The target is bacterial thioredoxin, a small protein that reduces disulfide bonds. The binder is a nanobody modelled against the loops around its active site and the edges of nearby helices. All structures and binding effects here come from computation, not measurement.

Target sequence: MAIQFTDENVNDYIASSRPTLIDCWATWCGPCVRMSPIIDEVAAEFGDKANIGKYNVDEESDLSQQFRIMSIPTILFFKDGKLVDRLAGSQSKATLVDKLNSML

Starting nanobody: DVQLVESGGGLVQAGGSLRLSCAASGFTDRISAMYWGRQAPGKGREWVSGIRVSDGSTYYASSVKGRFTISRDNAKNTLYLQMNNLKPEDTALYYCATLNLDEDNPDWLQYYWGQGTQVTVSS

Co-folded model of the target and the binder:
């Protein structure tokens, strides 16, 4: 199941030793909503090998300010507490899976 | 690009009212949603209210619901925020933002931000 990241919990996931994929989205963003099933599939595929979830930028603010999210969707990839990649716009499942596999 | 200019801020006593305005210019035909956000000193930004251009749906943060009203003049792309029964905790820099379709890339939406207008509520 995709994680619901919030300003209260996201730093704990980022600091963990597992890769963390954060899909920054908003309800009124068509491309974001269309990508939600892909995020769910990736989360199911990786299970406990990675922290995979979504961060609603209409409801939360810390990541948007810290990483200067200027467009959505934006996908952030973290390993060992550090931002290691970011992608703009909706992404294919294959792209997300390839990126995550390179981080295991 | 969209340019956003806020106005209407100021100093007001608790219980008072202010009406904020945000004039949008530039590529305004691509705006899909407009928002008011605020940032109190030493705190992060938060969304206060929003309106979706396509159907006029509105959003309000729980802290302002029933006291603030968002509206939009469709003909002029001007966004308003009527703020009633103001409290000291409403003190913040209030900014307008838009969420725009990117004509060159339909796979994402782009935020644009104004500079903000200061609202100070004294007790």
């Amino acid at each position: 199941m995709a994680i619901q990241f919030t300003d209260e919990n996201v730093n704990d996931y980022i600091a963990s030793s597992r890769p963390t994929l954060i899909d920054c989205w908003a309800t009124w963003c068509g491309p974001c909503v269309r990508m939600s099933p892909i995020i769910d599939e990736v989360a199911a595929e990786f299970g406990d090998k990675a922290n995979i979830g979504k961060y609603n930028v209409d409801e939360e603010s810390d990541l948007s300010q810290q990483f200067r999210i200027m467009s959505i969707p934006t996908i952030l990839f973290f390993k060992d507490g550090k931002l290691v990649d970011r992608l703009a716009g909706s992404q294919s499942k294959a792209t997300l899976v390839d990126k995550l596999n390179s981080m295991l | 690009d969209v340019q956003l200019v806020e106005s209407g801020g100021g100093l007001v006593q608790a219980g008072g009212s202010l009406r904020l305005s945000c004039a949008a210019s530039g590529f305004t035909d691509r705006i899909s949603a407009m928002y008011w956000g605020r940032q109190a000193p030493g705190k992060g930004r938060e969304w206060v209210s929003g309106i979706r251009v396509s159907d006029g749906s509105t959003y309000y943060a729980s802290s302002v619901k029933g006291r603030f009203t968002i509206s939009r003049d469709n003909a002029k792309n001007t966004l308003y925020l009527q703020m009633n029964n103001l409290k000291p905790e409403d003190t913040a820099l209030y900014y307008c933002a838009t969420l725009n379709l990117d004509e060159d890339n339909p796979d994402w939406l782009q935020y644009y931000w104004g500079q903000g207008t200061q609202v100070t509520v004294s007790s």

Numbering runs sequentially along each chain, without an antibody scheme. The nanobody's first two binding loops, CDR1 and CDR2, meet target Trp28, while CDR3 pairs its backbone with target Met70, Ile72 and Ser90. Each variant is built on and compared with the working design, the best so far, initially the starting nanobody.

## Variant 1

Would the nanobody bind better or worse after Gly50Lys + Asp107Tyr?

Prediction: Far worse. In CDR2, Gly50 only grazes target Trp28, while Asp107 in CDR3 hydrogen-bonds to target Ser90, including backbone to backbone. Both replacements add bulk and alter charge, but the variant cannot be placed reliably, so neither can be singled out.

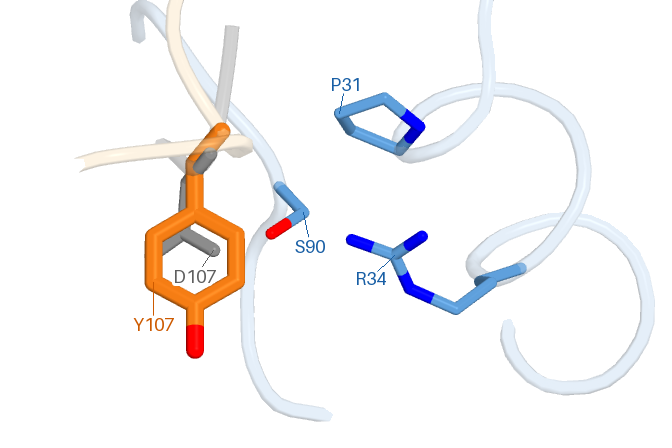
Asp107Tyr overlaid on the working design's pose near target Pro31, Arg34 and Ser90, with the old side chain gray, the new orange and target residues blue. Here and below, any dashes link polar atoms that lie close in one sampled model; the discussion ignores those that don't recur across predictions.

## Variant 2

Does binding get worse or better with Ser57Met + Asp107Ser?

Prediction: Much worse, most likely. CDR2's Ser57, which brushes target Trp28, becomes longer and nonpolar, and position 107 loses its negative charge beside target Ser90. No dependable complex emerges to show which matters.

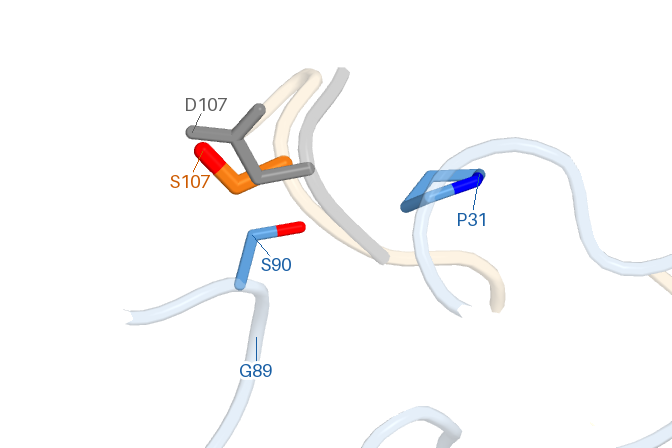
Asp107Ser beside target Pro31, Gly89 and Ser90.

## Variant 3

Is Gly50Lys + Trp108Leu a good or bad idea for binding?

Prediction: Good idea; computed affinity rises sharply. Where glycine had no side chain to offer, Lys50 lies against target Trp28 and forms a salt bridge with target Asp58. Lysine plausibly suits this spot because its hydrocarbon stem can cover a ring while its positive tip meets an acid.

In CDR3, Leu108 keeps tryptophan's contacts with target Ser71 and Gly89 and adds Ile72 and Ala88. Binder Tyr35 loses its packing against target Trp28, and binder Gln110 its hydrogen bond to target Met70. The credit cannot be divided, and both mutations enter the working design.

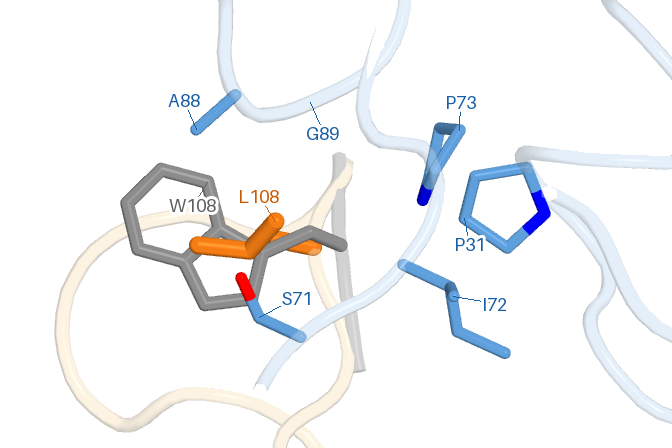
Trp108Leu among target Ser71, Ile72, Ala88 and Gly89.

## Variant 4

With Leu99Ile + Tyr111Phe, would the complex be more or less stable?

Prediction: Far less stable. Both original CDR3 residues rest against target Ile72, and Tyr111 also contacts target Val57 and Met70. Moving a branch and removing a hydroxyl look mild, yet no reliable pose remains, suggesting an exacting fit at one or both positions.

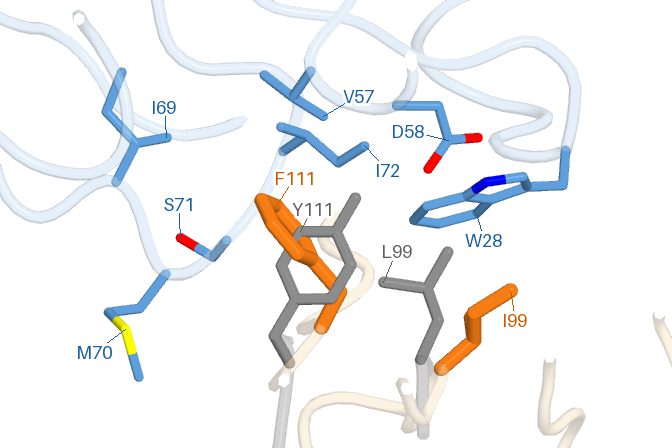
Leu99Ile + Tyr111Phe near target Val57, Asp58, Met70 and Ile72.

## Variant 5

Would binding be better or worse after Ala33Leu + Asp107His?

Prediction: Far worse, apparently. CDR1's Ala33, at the edge of target Trp28, grows larger, while a ring replaces the acid beside target Ser90. The modelled arrangement is too uncertain to explain the loss.

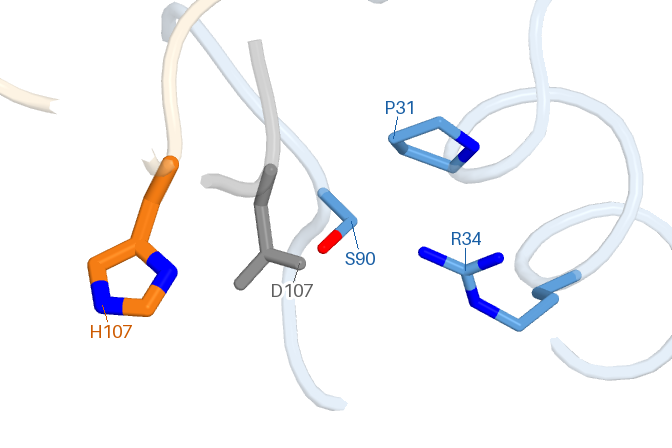
Asp107His overlaid on the working design's pose near target Pro31, Arg34 and Ser90.

## Variant 6

Does Ser32Leu + Leu109Phe weaken or strengthen binding?

Prediction: Most likely it weakens it greatly. CDR1's Ser32 has no lasting target contact, whereas CDR3's Leu109 nestles against target Cys29 and Pro31 and pairs backbones with Ile72. Phenylalanine may be too bulky there, but without a trustworthy pose this remains an inference.

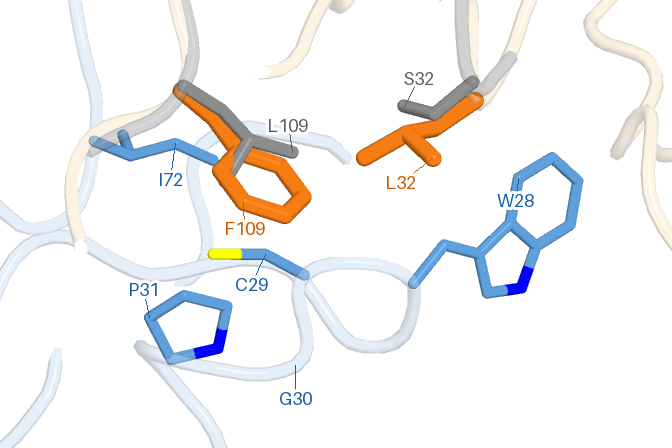
Ser32Leu + Leu109Phe with target Trp28, Cys29, Pro31 and Ile72.

## Variant 7

Ser57Lys + Asp107Ser: good idea or bad?

Prediction: Bad idea; modelled binding drops steeply. Binder Ser57 sits against target Trp28 in the working design, but lysine only skims it. Ser107 keeps the backbone bond to target Ser90, while binder Leu108 loses its packing against target Ser71. Preserving that backbone bond is apparently not enough.

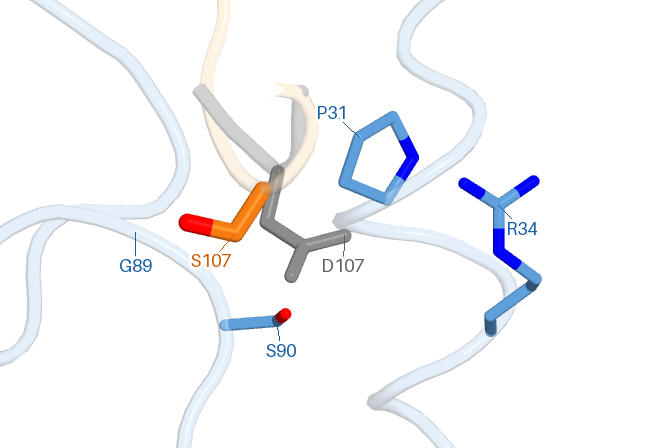
Asp107Ser near target Pro31, Arg34, Gly89 and Ser90.

## Variant 8

If Lys50Gly + Leu109Glu went in, would the complex be more or less stable?

Prediction: Less stable. Removing Lys50 gives up the salt bridge to target Asp58 and most of its contact with Trp28. Glu109 keeps leucine's contacts and adds a hydrogen bond to the backbone of target Gly30. That bond seemingly cannot repay the lost lysine and any cost of placing charge on a nonpolar patch.

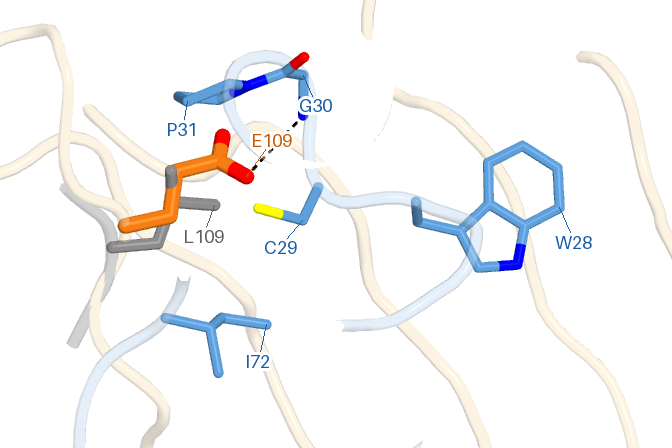
Leu109Glu beside target Cys29, Gly30, Pro31 and Ile72.

## Variant 9

Would the nanobody bind better or worse after Ala33Met + Lys50Trp?

Prediction: Worse. Met33 reaches target Trp28 more fully than alanine, and Trp50 also lies against it, but the salt bridge to target Asp58 disappears. Extra packing and new hydrogen bonds elsewhere appear not to replace that charge pair.

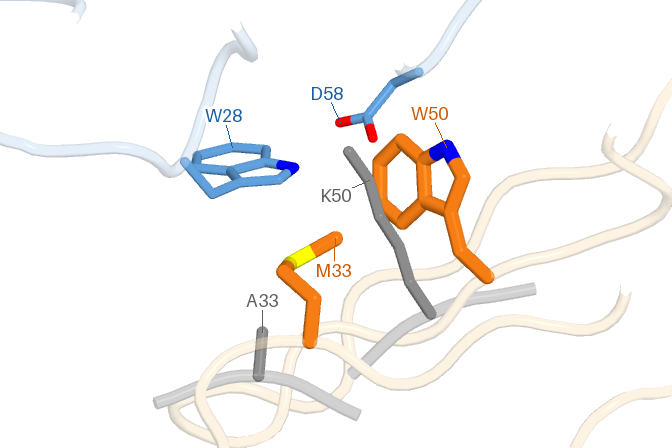
Ala33Met + Lys50Trp beside target Trp28 and Asp58.

## Variant 10

Does binding get worse or better with Gln110Lys + Tyr111Val?

Prediction: Much worse, most likely. Gln110 only brushes target Met70 and Ser71, but Tyr111 spans the hydrophobic patch of target Val57, Met70 and Ile72. Valine may be too short to cover it, though the added charge could also matter, and no convincing pose settles the question.

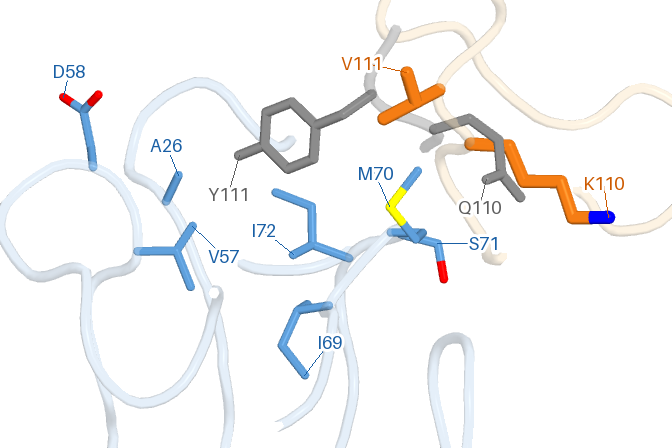
Gln110Lys + Tyr111Val near target Val57, Met70, Ser71 and Ile72.

## Variant 11

Is Leu109Phe + Gln110Thr a good or bad idea?

Prediction: Bad idea; expected affinity falls sharply. A ring again replaces the leucine facing target Cys29 and Pro31, and again the nanobody finds no clear placement. The repeat with a different partner mutation casts suspicion on Phe109 without isolating it.

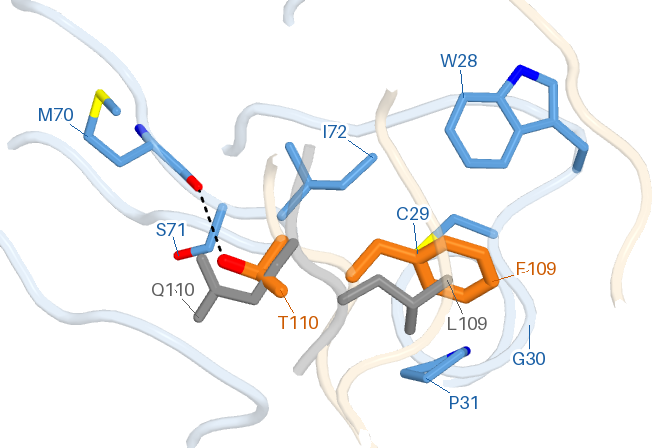
Leu109Phe + Gln110Thr near target Cys29, Pro31, Met70 and Ser71.

## Variant 12

Would Lys50Gly + Leu109Val make the complex more or less stable?

Prediction: Far less stable. The salt bridge to target Asp58 goes again, while Val109 retains leucine's contacts and also leans on target Ile72. Variant 8 shares Lys50Gly and loses less, so valine seems a poorer fit than glutamate here. The contacts do not explain why.

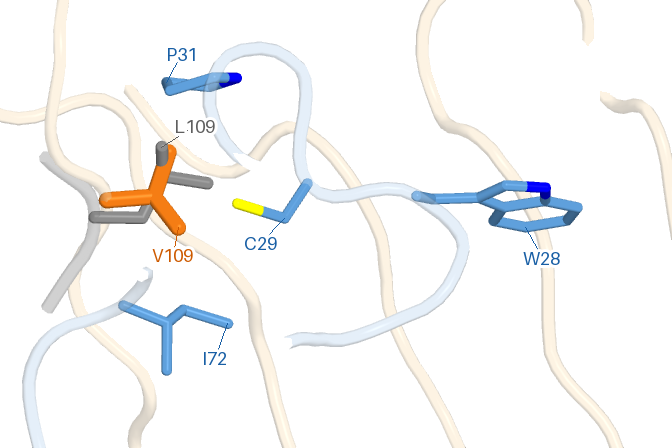
Leu109Val beside target Trp28, Cys29, Pro31 and Ile72.

## Variant 13

Would binding be better or worse after Tyr35Thr + Leu99Lys?

Prediction: Far worse, apparently. CDR1's Tyr35 lightly touches target Asp58, and Leu99 makes a hydrophobic contact with target Ile72. Burying lysine's charge there could be costly, though the variant's geometry is unresolved.

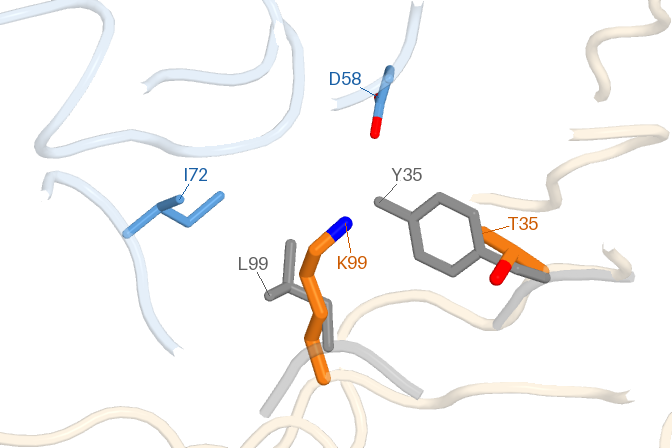
Tyr35Thr + Leu99Lys overlaid on the working design's pose near target Asp58 and Ile72.

## Variant 14

Does Leu99Tyr + Tyr111Ser weaken or strengthen binding?

Prediction: Most likely it weakens it greatly. Around target Ile72, one side chain gains a ring and the other loses one. No credible pose results, suggesting that bulk cannot simply be traded between these positions.

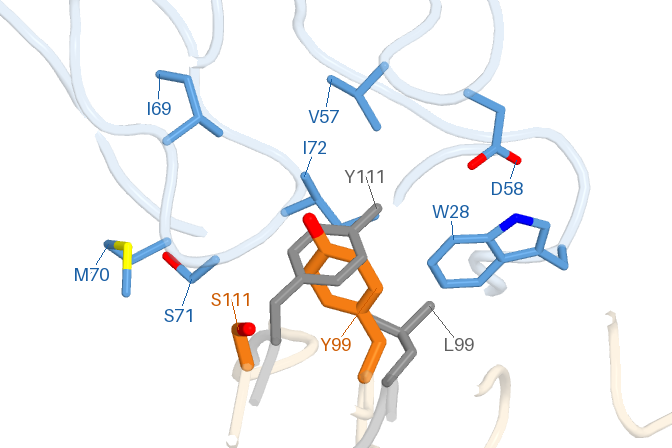
Leu99Tyr + Tyr111Ser near target Val57, Met70 and Ile72.

## Variant 15

Tyr35Phe + Ile51Pro: good or bad for binding?

Prediction: Bad; computed binding drops a long way. Tyr35 and CDR2's Ile51 only graze target Asp58 and Trp28, respectively. Yet the nanobody shifts, Phe35 holds no steady contact, and binder Lys50 loses both its salt bridge and its packing against target Trp28. Proline, which restricts the backbone, may disturb its neighbor.

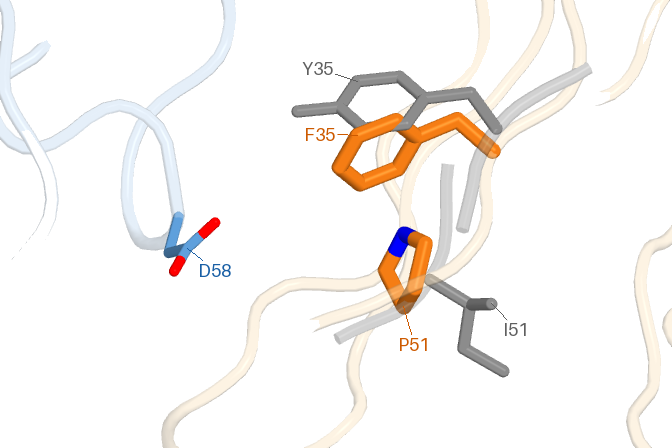
Tyr35Phe + Ile51Pro near target Asp58, with the old binder overlaid on the new pose.

## Variant 16

With Leu108Ile + Gln110Tyr, would the complex be more or less stable?

Prediction: More stable. Tyr110 settles against target Ser71, which glutamine scarcely reached. Ile108 keeps contact with target Ser71, Ala88 and Gly89 but gives up packing against Ile72. The broad ring may cover this surface better, although neither mutation is tested alone. Both join the working design.

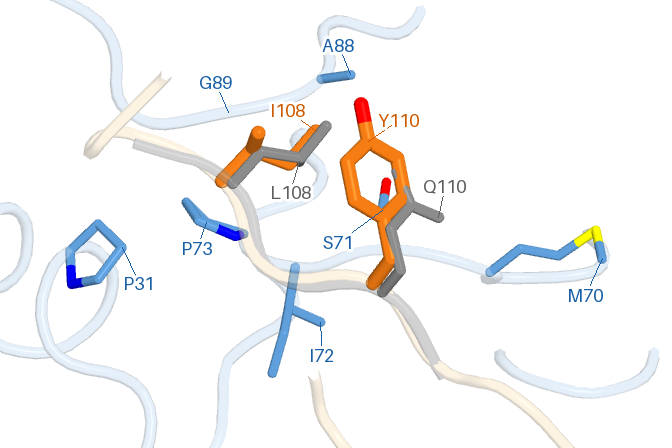
Leu108Ile + Gln110Tyr near target Met70, Ser71, Ala88 and Gly89.

## Variant 17

Would the nanobody bind better or worse after Asp107His + Ile108Thr?

Prediction: Far worse. His107 loses aspartate's backbone bond to target Ser90, and the smaller, more polar Thr108 only skims target Ser71, Ala88 and Gly89. This stretch of CDR3 appears to loosen.

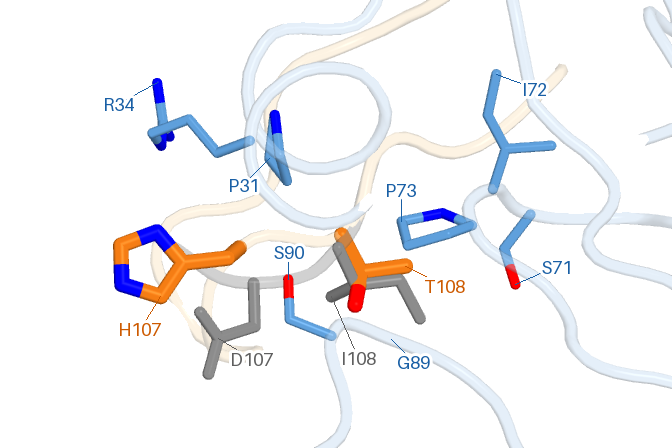
Asp107His + Ile108Thr near target Pro31, Ser71, Ala88, Gly89 and Ser90.

## What the predictions favor

The best design is variant 16, carrying Gly50Lys + Trp108Ile + Gln110Tyr relative to the start. It is predicted to bind far better than the starting nanobody, with moderate confidence in its interface.

Final nanobody: DVQLVESGGGLVQAGGSLRLSCAASGFTDRISAMYWGRQAPGKGREWVSKIRVSDGSTYYASSVKGRFTISRDNAKNTLYLQMNNLKPEDTALYYCATLNLDEDNPDILYYYWGQGTQVTVSS

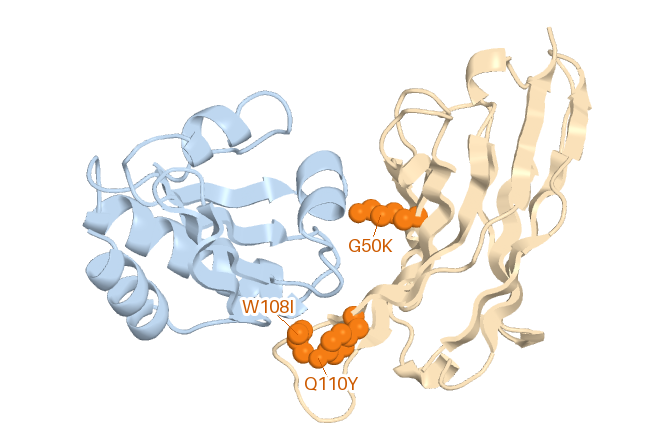
The final complex, with the target pale blue, the binder pale orange and side chains changed from the start as orange spheres.

The predictions favor a CDR3 whose Asp107, Leu109 and Tyr111 pair backbones with target Ser90, Ile72 and Met70, respectively. Around these bonds they favor closely fitted, largely nonpolar side chains: Leu99 and Tyr111 at target Ile72, Leu109 at target Cys29 and Pro31, and an aliphatic residue at 108 together with Tyr110 at target Ser71.

Beyond CDR3, they favor a long, positive side chain at binder position 50, serving both target Trp28 and Asp58. Binder Ala33, Arg52 and Ser57 also flank that tryptophan, while framework Arg45 and Trp47 hydrogen-bond to target Ser61 and Val57.

Because mutations come in pairs, individual cautions are inferences. The predictions argue against replacing binder Asp107, removing the Lys50 salt bridge, putting proline at 51, or reshaping Leu99, Leu109 and Tyr111, even conservatively.